# Substitutions in a minibinder against YceD

The target is the large ribosomal RNA subunit accumulation protein YceD, from Gammaproteobacteria.

Target sequence: MSIRLQDYIKPLNFCDRGEHLKGTIPLTGMSRLTDALCDQNGEVEIDFAFDVDASGNKTLRGHLKATLALECQRCMKAVATLIETDISLAFVDTEAAGKQLPSEYDPYILDEATVVVRELVEDELILALPIVTFHPEDECAVAVLQPREEIETPQPVEKKKPKPFGALAGLKKVKSDDE

Starting binder sequence: VNFNYKEYLEKLIKIKEAIKKLDYYKYKKQKKPFFIQLEIMLKKLKRRKEFSKPILKFIKKLIKKLKKSQ

This is the structural model for those sequences.
């Protein structure tokens, strides 16, 4: 079943009915995502299950799958990249209510009764984009290139491996393993 | 699969390293996904009880750095 791009849904009603939305959405309506792509043709496959969990949370568990044309950071030409990700959302009315949700849910704040499915899907795909993309080495138009820039210096060069730095340093205290 | 706050923090670190590389080698066009990803990540992270001022500062610093490279 295909979902129309401009169709709005009422997610709380979908949750109460246990609705299941399975289909495809064209990429062409997702301008924020397609700005990052080399080619705007294609579709996103979605498989969304709306439900109410045992605690009464109104939830959406979903699977998204798309092949996106991303820019290879070596040759700057397109590389077809499979993006496949799962989402687990819970619909709440306020940010405060969202902070009370179990940690496995990503809070989705409803400021209206409806949600535009295309916009929700676009956000999740953008978030799932890889940080850098390369062709497999045997498929890249630029054969041998320059060395990687190492600056990996960011590794400091210390013997230990790079550590987080900046605000995240408190998260990764020095332990210094690099994993 | 569940939302994992730690995975978001790891992704932030990787974005920081990618931005540093872009600045050094002047690959300015390659930064577009980072700005959009950072905005979405900030929106989602602000809704979590684990969100903190250091994380906000880190994200704002990355956004500011991306804007300067424009």
């Amino acid at each position: 079943m295909s979902i129309r791009l401009q169709d709005y849904i009422k997610p709380l009603n979908f949750c109460d009915r246990g609705e299941h939305l399975k289909g495809t959405i064209p990429l062409t309506g997702m301008s924020r995502l397609t700005d990052a792509l080399c080619d705007q043709n294609g579709e996103v496959e979605i498989d969304f299950a709306f439900d109410v969990d045992a605690s009464g949370n109104k939830t959406l568990r979903g699977h998204l799958k798309a092949t996106l044309a991303l820019e290879c950071q070596r040759c700057m030409k397109a590389v077809a990249t499979l993006i496949e990700t799962d989402i687990s959302l819970a619909f709440v009315d306020t940010e405060a209510a969202g902070k009370q949700l179990p940690s496995e849910y990503d809070p989705y704040i409803l400021d209206e009764a409806t949600v535009v499915v295309r916009e929700l899907v676009e956000d999740e795909l953008i978030l799932a984009l890889p940080i850098v993309t390369f062709h497999p080495e045997d498929e890249c138009a630029v054969a041998v290139l320059q060395p990687r820039e190492e600056i990996e210096t960011p590794q400091p060069v210390e013997k230990k491996k790079p550590k987080p730095f900046g605000a995240l340093a408190g998260l990764k205290k020095v332990k210094s393993d690099d994993e | 699969v569940n939302f994992n706050y730690k995975e978001y923090l790891e992704k932030l670190i990787k974005i920081k390293e990618a931005i540093k590389k872009l600045d050094y080698y002047k690959y300015k066009k390659q930064k577009k996904p980072f700005f959009i990803q950072l905005e979405i990540m900030l929106k989602k992270l602000k809704r979590r009880k684990e969100f903190s001022k250091p994380i906000l500062k880190f994200i704002k610093k990355l956004i500011k750095k991306l804007k300067k490279s424009q």

All structures and binding outcomes here are computed predictions, and none has been measured.

## K20A and K43L

What is the net effect on binding of making K20A and K43L in the starting design?

A large predicted loss, so the start remains the incumbent, the best design so far. Binder Lys20 has no stable target contact, and Lys43 only grazes target Asp123. The variant cannot be placed reliably on the target, and such sparse contacts do not explain why.

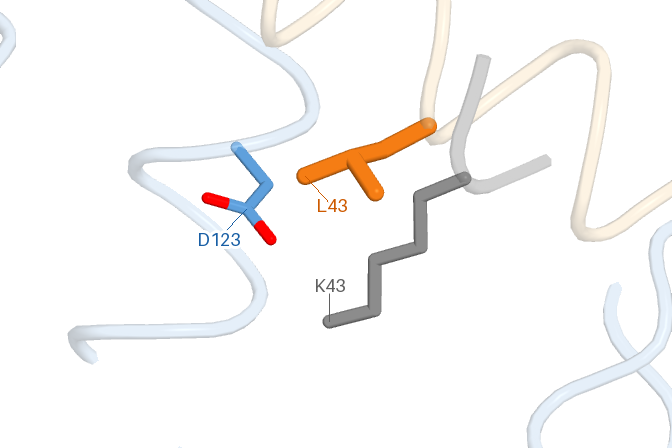
K43L on the earlier pose near target Asp123, with the old side chain gray, the new one orange and target residues blue. Here and below, any dashes link polar atoms that lie close in one sampled model; the text counts only contacts that most of the models share.

## R47Y

Does R47Y weaken or strengthen the association?

It is predicted to weaken it. Binder Arg47, in the second helix, lies against target Pro107 and Ile109 and hydrogen-bonds to the Pro107 backbone. In a shifted pose, tyrosine keeps Ile109 and meets target Glu95 and Lys99, but loses Pro107. Arginine's long, flexible hydrogen-bond donor probably suits this strand better.

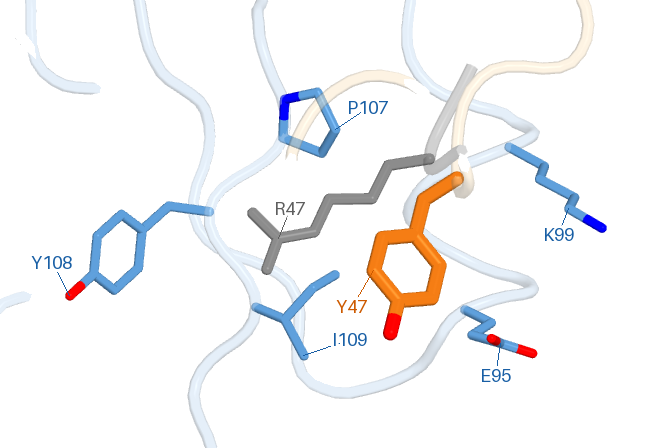
R47Y with target Glu95, Lys99, Pro107 and Ile109.

## F34Y

Is F34Y likely to gain or lose affinity?

It is predicted to gain, and becomes the incumbent. Binder Phe34, in the second helix, rests against Ile131 in a target loop. Tyrosine preserves that contact and adds a hydrogen bond to the Ile131 backbone. The new hydroxyl is the likely benefit, although the pose also shifts.

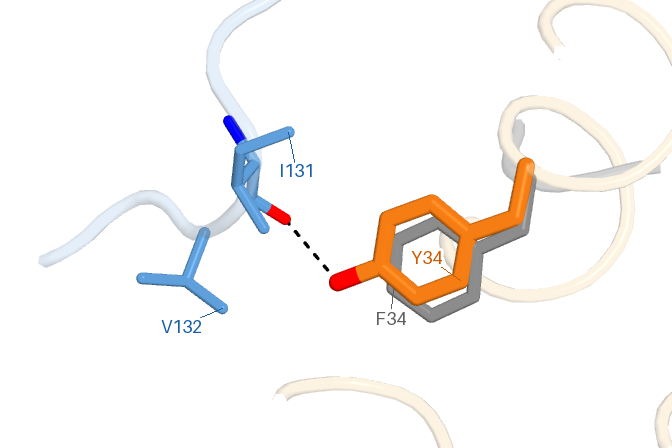
F34Y with target Ile131 and Val132.

## K29N and K44A

Should K29N with K44A be avoided?

Yes, predicted binding drops sharply, and no reliable pose emerges. Binder Lys29 only brushes target Glu71, but Lys44 forms salt bridges with target Asp106 and Glu124 and leans on Leu127. Alanine offers neither the charge nor the reach, making K44A the likelier cause, though it is not tested alone.

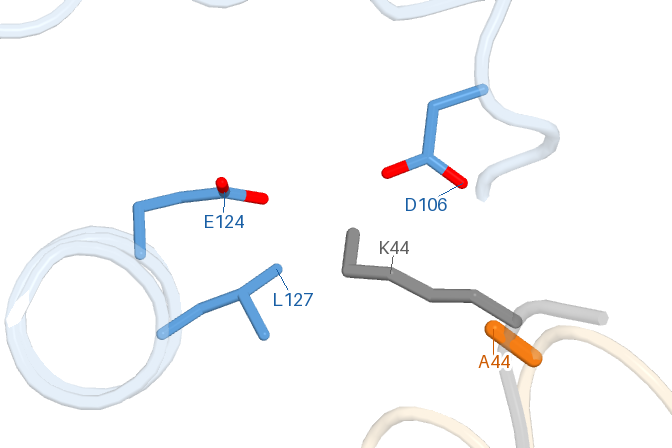
K44A on the earlier pose, with target Asp106, Glu124 and Leu127.

## K29Y and Q30H

What is the net effect of K29Y with Q30H?

A large loss in modelled binding. Early in the binder's second helix, Tyr29 contacts target Glu71 more fully than lysine does, while His30 keeps glutamine's contact with target Gln73 and adds a hydrogen bond. The pose shifts, and these apparent gains leave the decline unexplained.

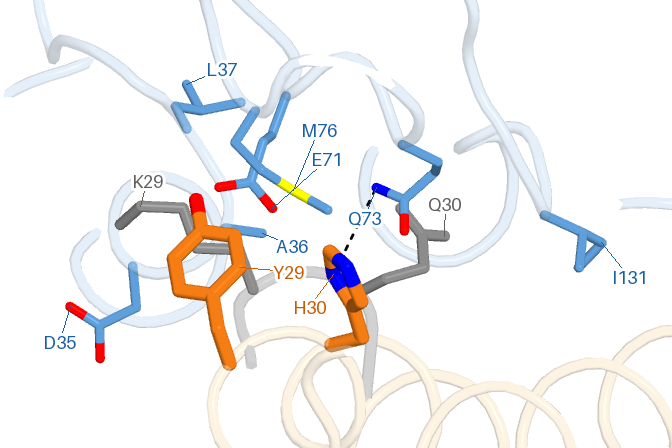
K29Y and Q30H with target Glu71, Gln73 and their surroundings.

## K14E and Q30R

Do K14E and Q30R weaken or strengthen the association?

Neither, by prediction, so the incumbent stays. Binder position 14, in the first helix, touches target Ile131 with either charge. Arg30 adds a salt bridge to target Glu71 and a hydrogen bond to Gln73. The shifted pose costs binder Arg47 its bond to target Pro107, so gains and losses may cancel.

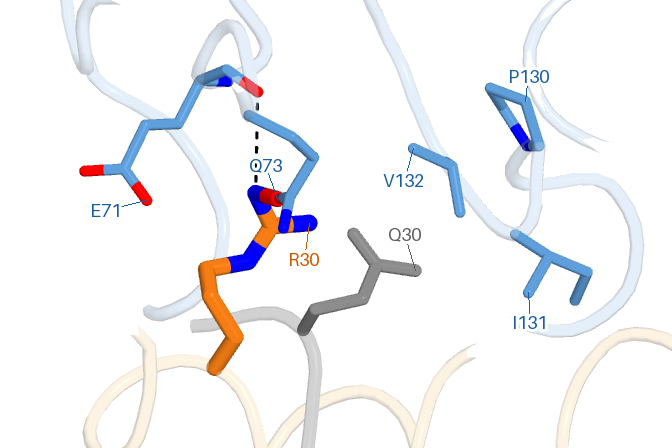
Q30R with target Glu71, Gln73 and Ile131.

## Y25E and Y34W

Is Y25E with Y34W likely to gain or lose affinity?

Predicted affinity holds about level, and neither is kept. Binder Tyr25, in a loop, has only glancing contacts, and glutamate has no lasting ones. Trp34 matches tyrosine's contact and backbone hydrogen bond with target Ile131, suggesting that either aromatic donor can serve.

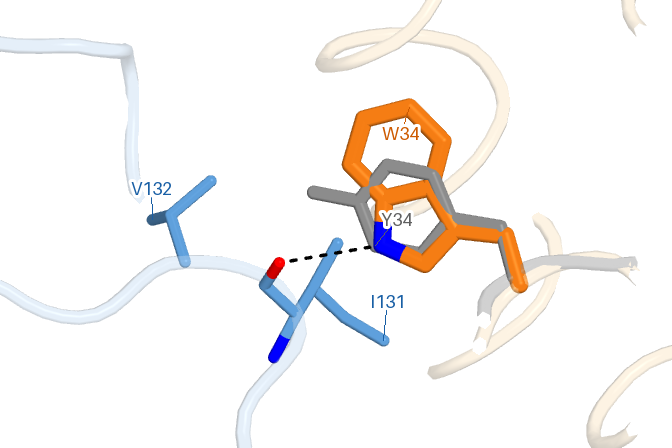
Y34W with target Ile131 and Val132, the old binder overlaid on the new pose.

## K14E and P33L

Should K14E with P33L be avoided?

No, predicted binding improves, and both enter the incumbent. Binder Glu14 still touches target Ile131. In the second helix, Pro33 meets target Ala36, whereas leucine reaches both Ala36 and Leu129 as the pose shifts. A larger hydrophobic side chain plausibly fills this site better, but its share of the gain is not isolated.

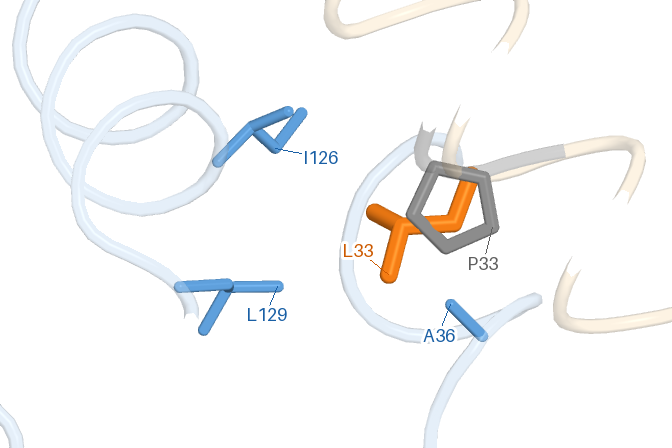
P33L with target Ala36, Ile126 and Leu129.

## L33M and Q37E

What is the net effect of L33M with Q37E?

A large predicted loss. Binder Met33 retains leucine's contacts and adds target Ile126. One helical turn along, binder Gln37 hydrogen-bonds to the Ile126 backbone, while glutamate merely rests against that residue. A negative charge beside backbone carbonyls and hydrophobic side chains may be costly, though methionine could contribute too.

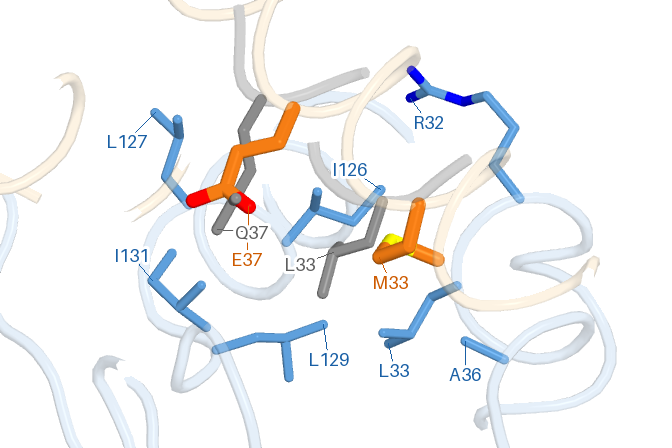
L33M and Q37E with target Ala36, Ile126, Leu127 and Leu129.

## K26E and Y34D

Do K26E and Y34D weaken or strengthen the association?

They greatly weaken it in the prediction. Glutamate loses the contact that binder Lys26, in a loop, makes with target Met76. Asp34 hardly reaches target Ile131, giving up tyrosine's ring contact and hydrogen bond. Either loss could matter.

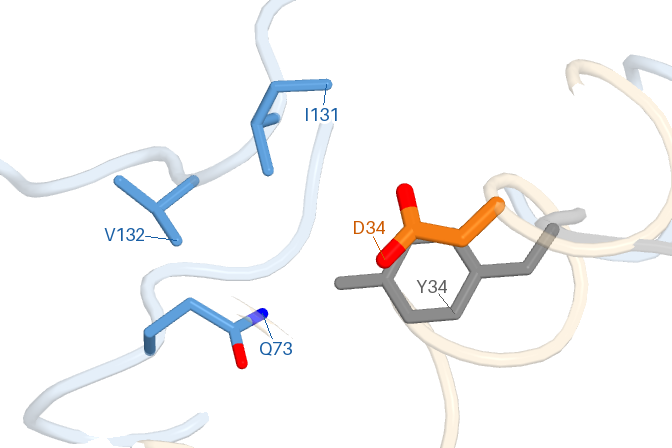
Y34D with target Gln73, Ile131 and Val132.

## E14F and I15S

Is E14F with I15S likely to gain or lose affinity?

It is predicted to lose. Binder Glu14 and Ile15 both touch target Ile131 from the first helix, and neither replacement keeps a stable target contact. The pose shifts, and binder Val1 loses contacts too. Swapping isoleucine for small, polar serine may remove useful hydrophobic cover.

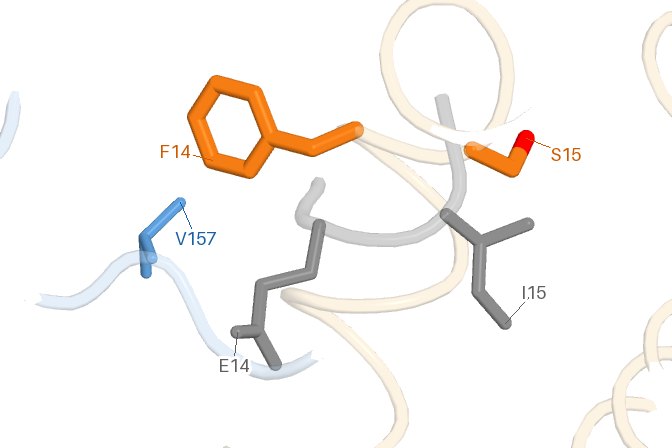
E14F and I15S with target Val157, the old binder overlaid on the new pose.

## I40P

Should I40P be avoided?

Yes, computed binding falls steeply. Binder Ile40 fits against Asp123, Ile126 and Leu127 on a target helix. Proline retains only Leu127, and the pose shifts. Lacking a backbone NH, proline probably also distorts the middle of the binder's second helix.

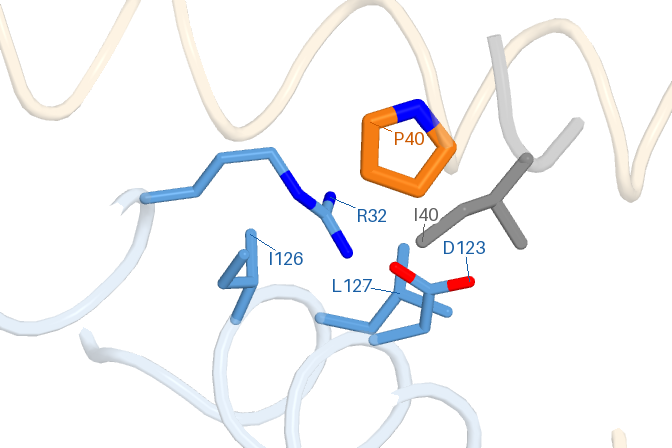
I40P with target Asp123, Ile126 and Leu127.

## Q37H

What is the net effect of Q37H?

Essentially none is predicted, so glutamine stays. Binder His37 loses the hydrogen bond to target Ile126 but lies against both Ile126 and Leu127. Binder Leu9 and Ile13 also pick up contacts near the target's C-terminus. The bond appears replaceable when other contacts compensate.

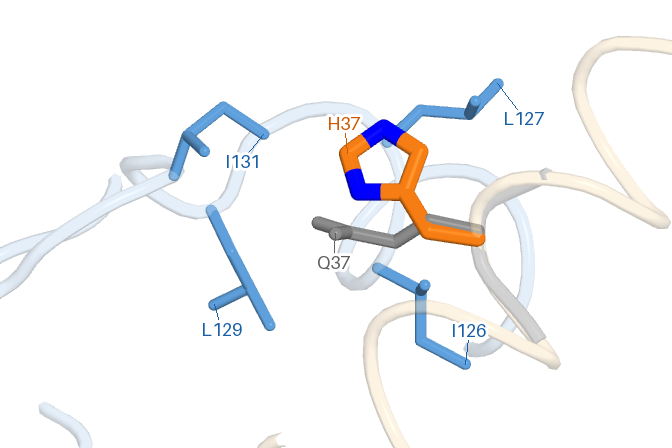
Q37H with target Ile126 and Leu127, the old binder overlaid on the new pose.

## Q37N and R47E

Do Q37N and R47E weaken or strengthen the association?

They are predicted to weaken it severely, leaving no dependable pose. The binder residues replaced hydrogen-bond to the target backbone at Ile126 and Pro107, respectively. Asparagine may be too short, and glutamate cannot donate arginine's bond and brings negative charge near target Asp106. Their effects cannot be separated.

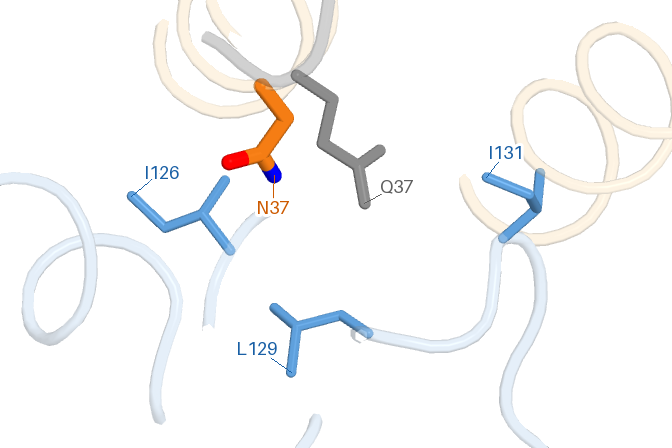
Q37N on the earlier pose, with target Ile126, Leu129 and Ile131.

## Y27F and Q30R

Is Y27F with Q30R likely to gain or lose affinity?

It is predicted to gain, and both join the incumbent. In the binder's loop, Phe27 gives up tyrosine's hydrogen bond to the target Gln73 backbone, keeps touching Gln73 and Met76, and adds Glu71. Binder Arg30 retains glutamine's bond to the target Ile131 backbone and adds bonds to Gln73, Thr133 and the Pro130 backbone. Arginine's several donors seem well suited here, but its earlier pairing with K14E is neutral, so Phe27 or the changed background may matter.

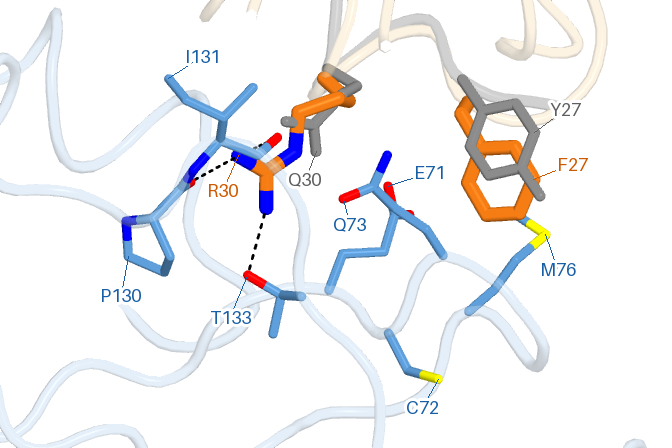
Y27F and Q30R with target Glu71, Gln73, Met76, Pro130, Ile131 and Thr133.

## R47Y and K49D

Should R47Y with K49D be avoided?

Yes, predicted binding drops. Binder Tyr47 again abandons target Pro107, lying against Thr94, Glu95 and Ile109 in a shifted pose. Binder loop position 49 only skims target Lys99 with either charge. Since R47Y also loses on its own, it is the likelier cause.

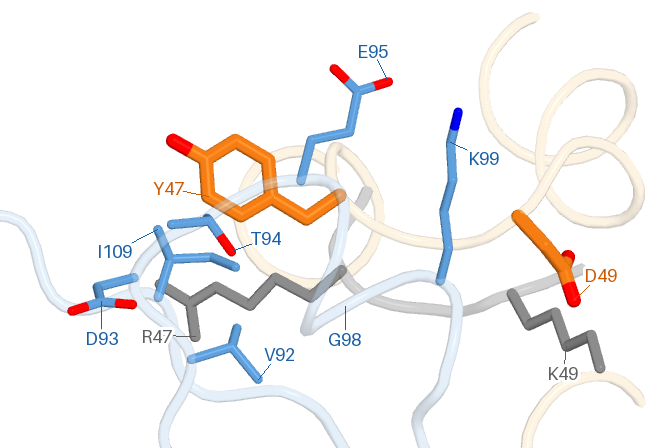
R47Y and K49D with target Thr94, Glu95, Lys99 and Ile109, the old binder overlaid on the new pose.

## V1Q and L22M

What is the net effect of V1Q with L22M?

A predicted loss. Binder Val1 nestles against target Thr85, Leu127 and Ala128, and its backbone hydrogen-bonds to Asp86 and Glu124. Glutamine only grazes Asp86 as the pose shifts. Binder loop position 22 loses just a faint contact with target Gln73, so removing the small hydrophobic anchor seems the likelier cause.

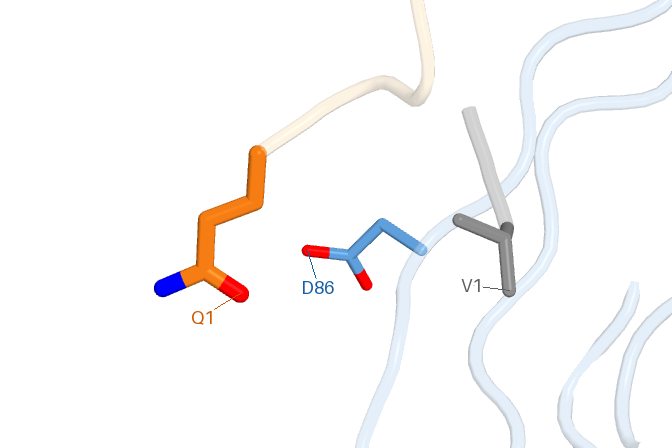
V1Q with target Asp86, the old binder overlaid on the new pose.

## The resulting binder and what YceD favors

The best design carries K14E, Y27F, Q30R, P33L and F34Y. It is predicted to bind far better than the start, with a confidently modelled interface.

Final sequence: VNFNYKEYLEKLIEIKEAIKKLDYYKFKKRKKLYFIQLEIMLKKLKRRKEFSKPILKFIKKLIKKLKKSQ

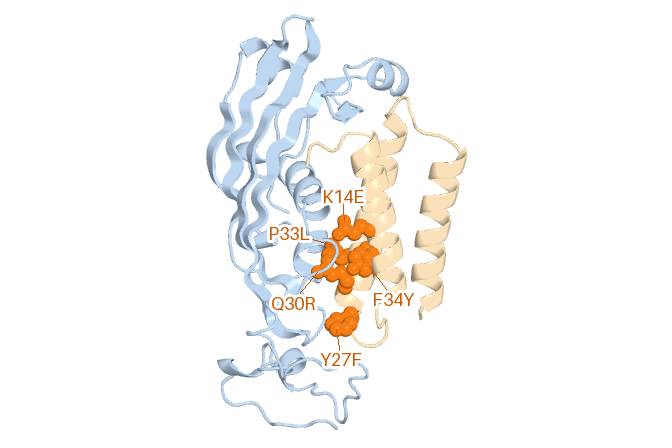
The final complex, with the target pale blue, the binder pale orange and side chains that differ from the start as orange spheres.

The predictions favor a hydrophobic face on the binder's second helix, with Leu33, Ile36, Ile40 and Met41 covering target Ala36, Ile126, Leu127 and Leu129. Target Ile131 is best served by an aromatic hydrogen-bond donor at binder position 34, supported by Ile15. At the edges, binder Val1 and Phe27 provide further nonpolar contact.

Around these, the predictions favor long polar side chains on the binder: Arg30 and Arg47 donating to the target backbone, glutamine or histidine at 37, and Lys44 pairing with target Asp106 and Glu124. They disfavor proline at 40 and tyrosine at 47. From paired substitutions, and so less certainly, they also disfavor acidic residues at 34, 37 and 47, alanine at 44, and polar replacements for Val1 or Ile15.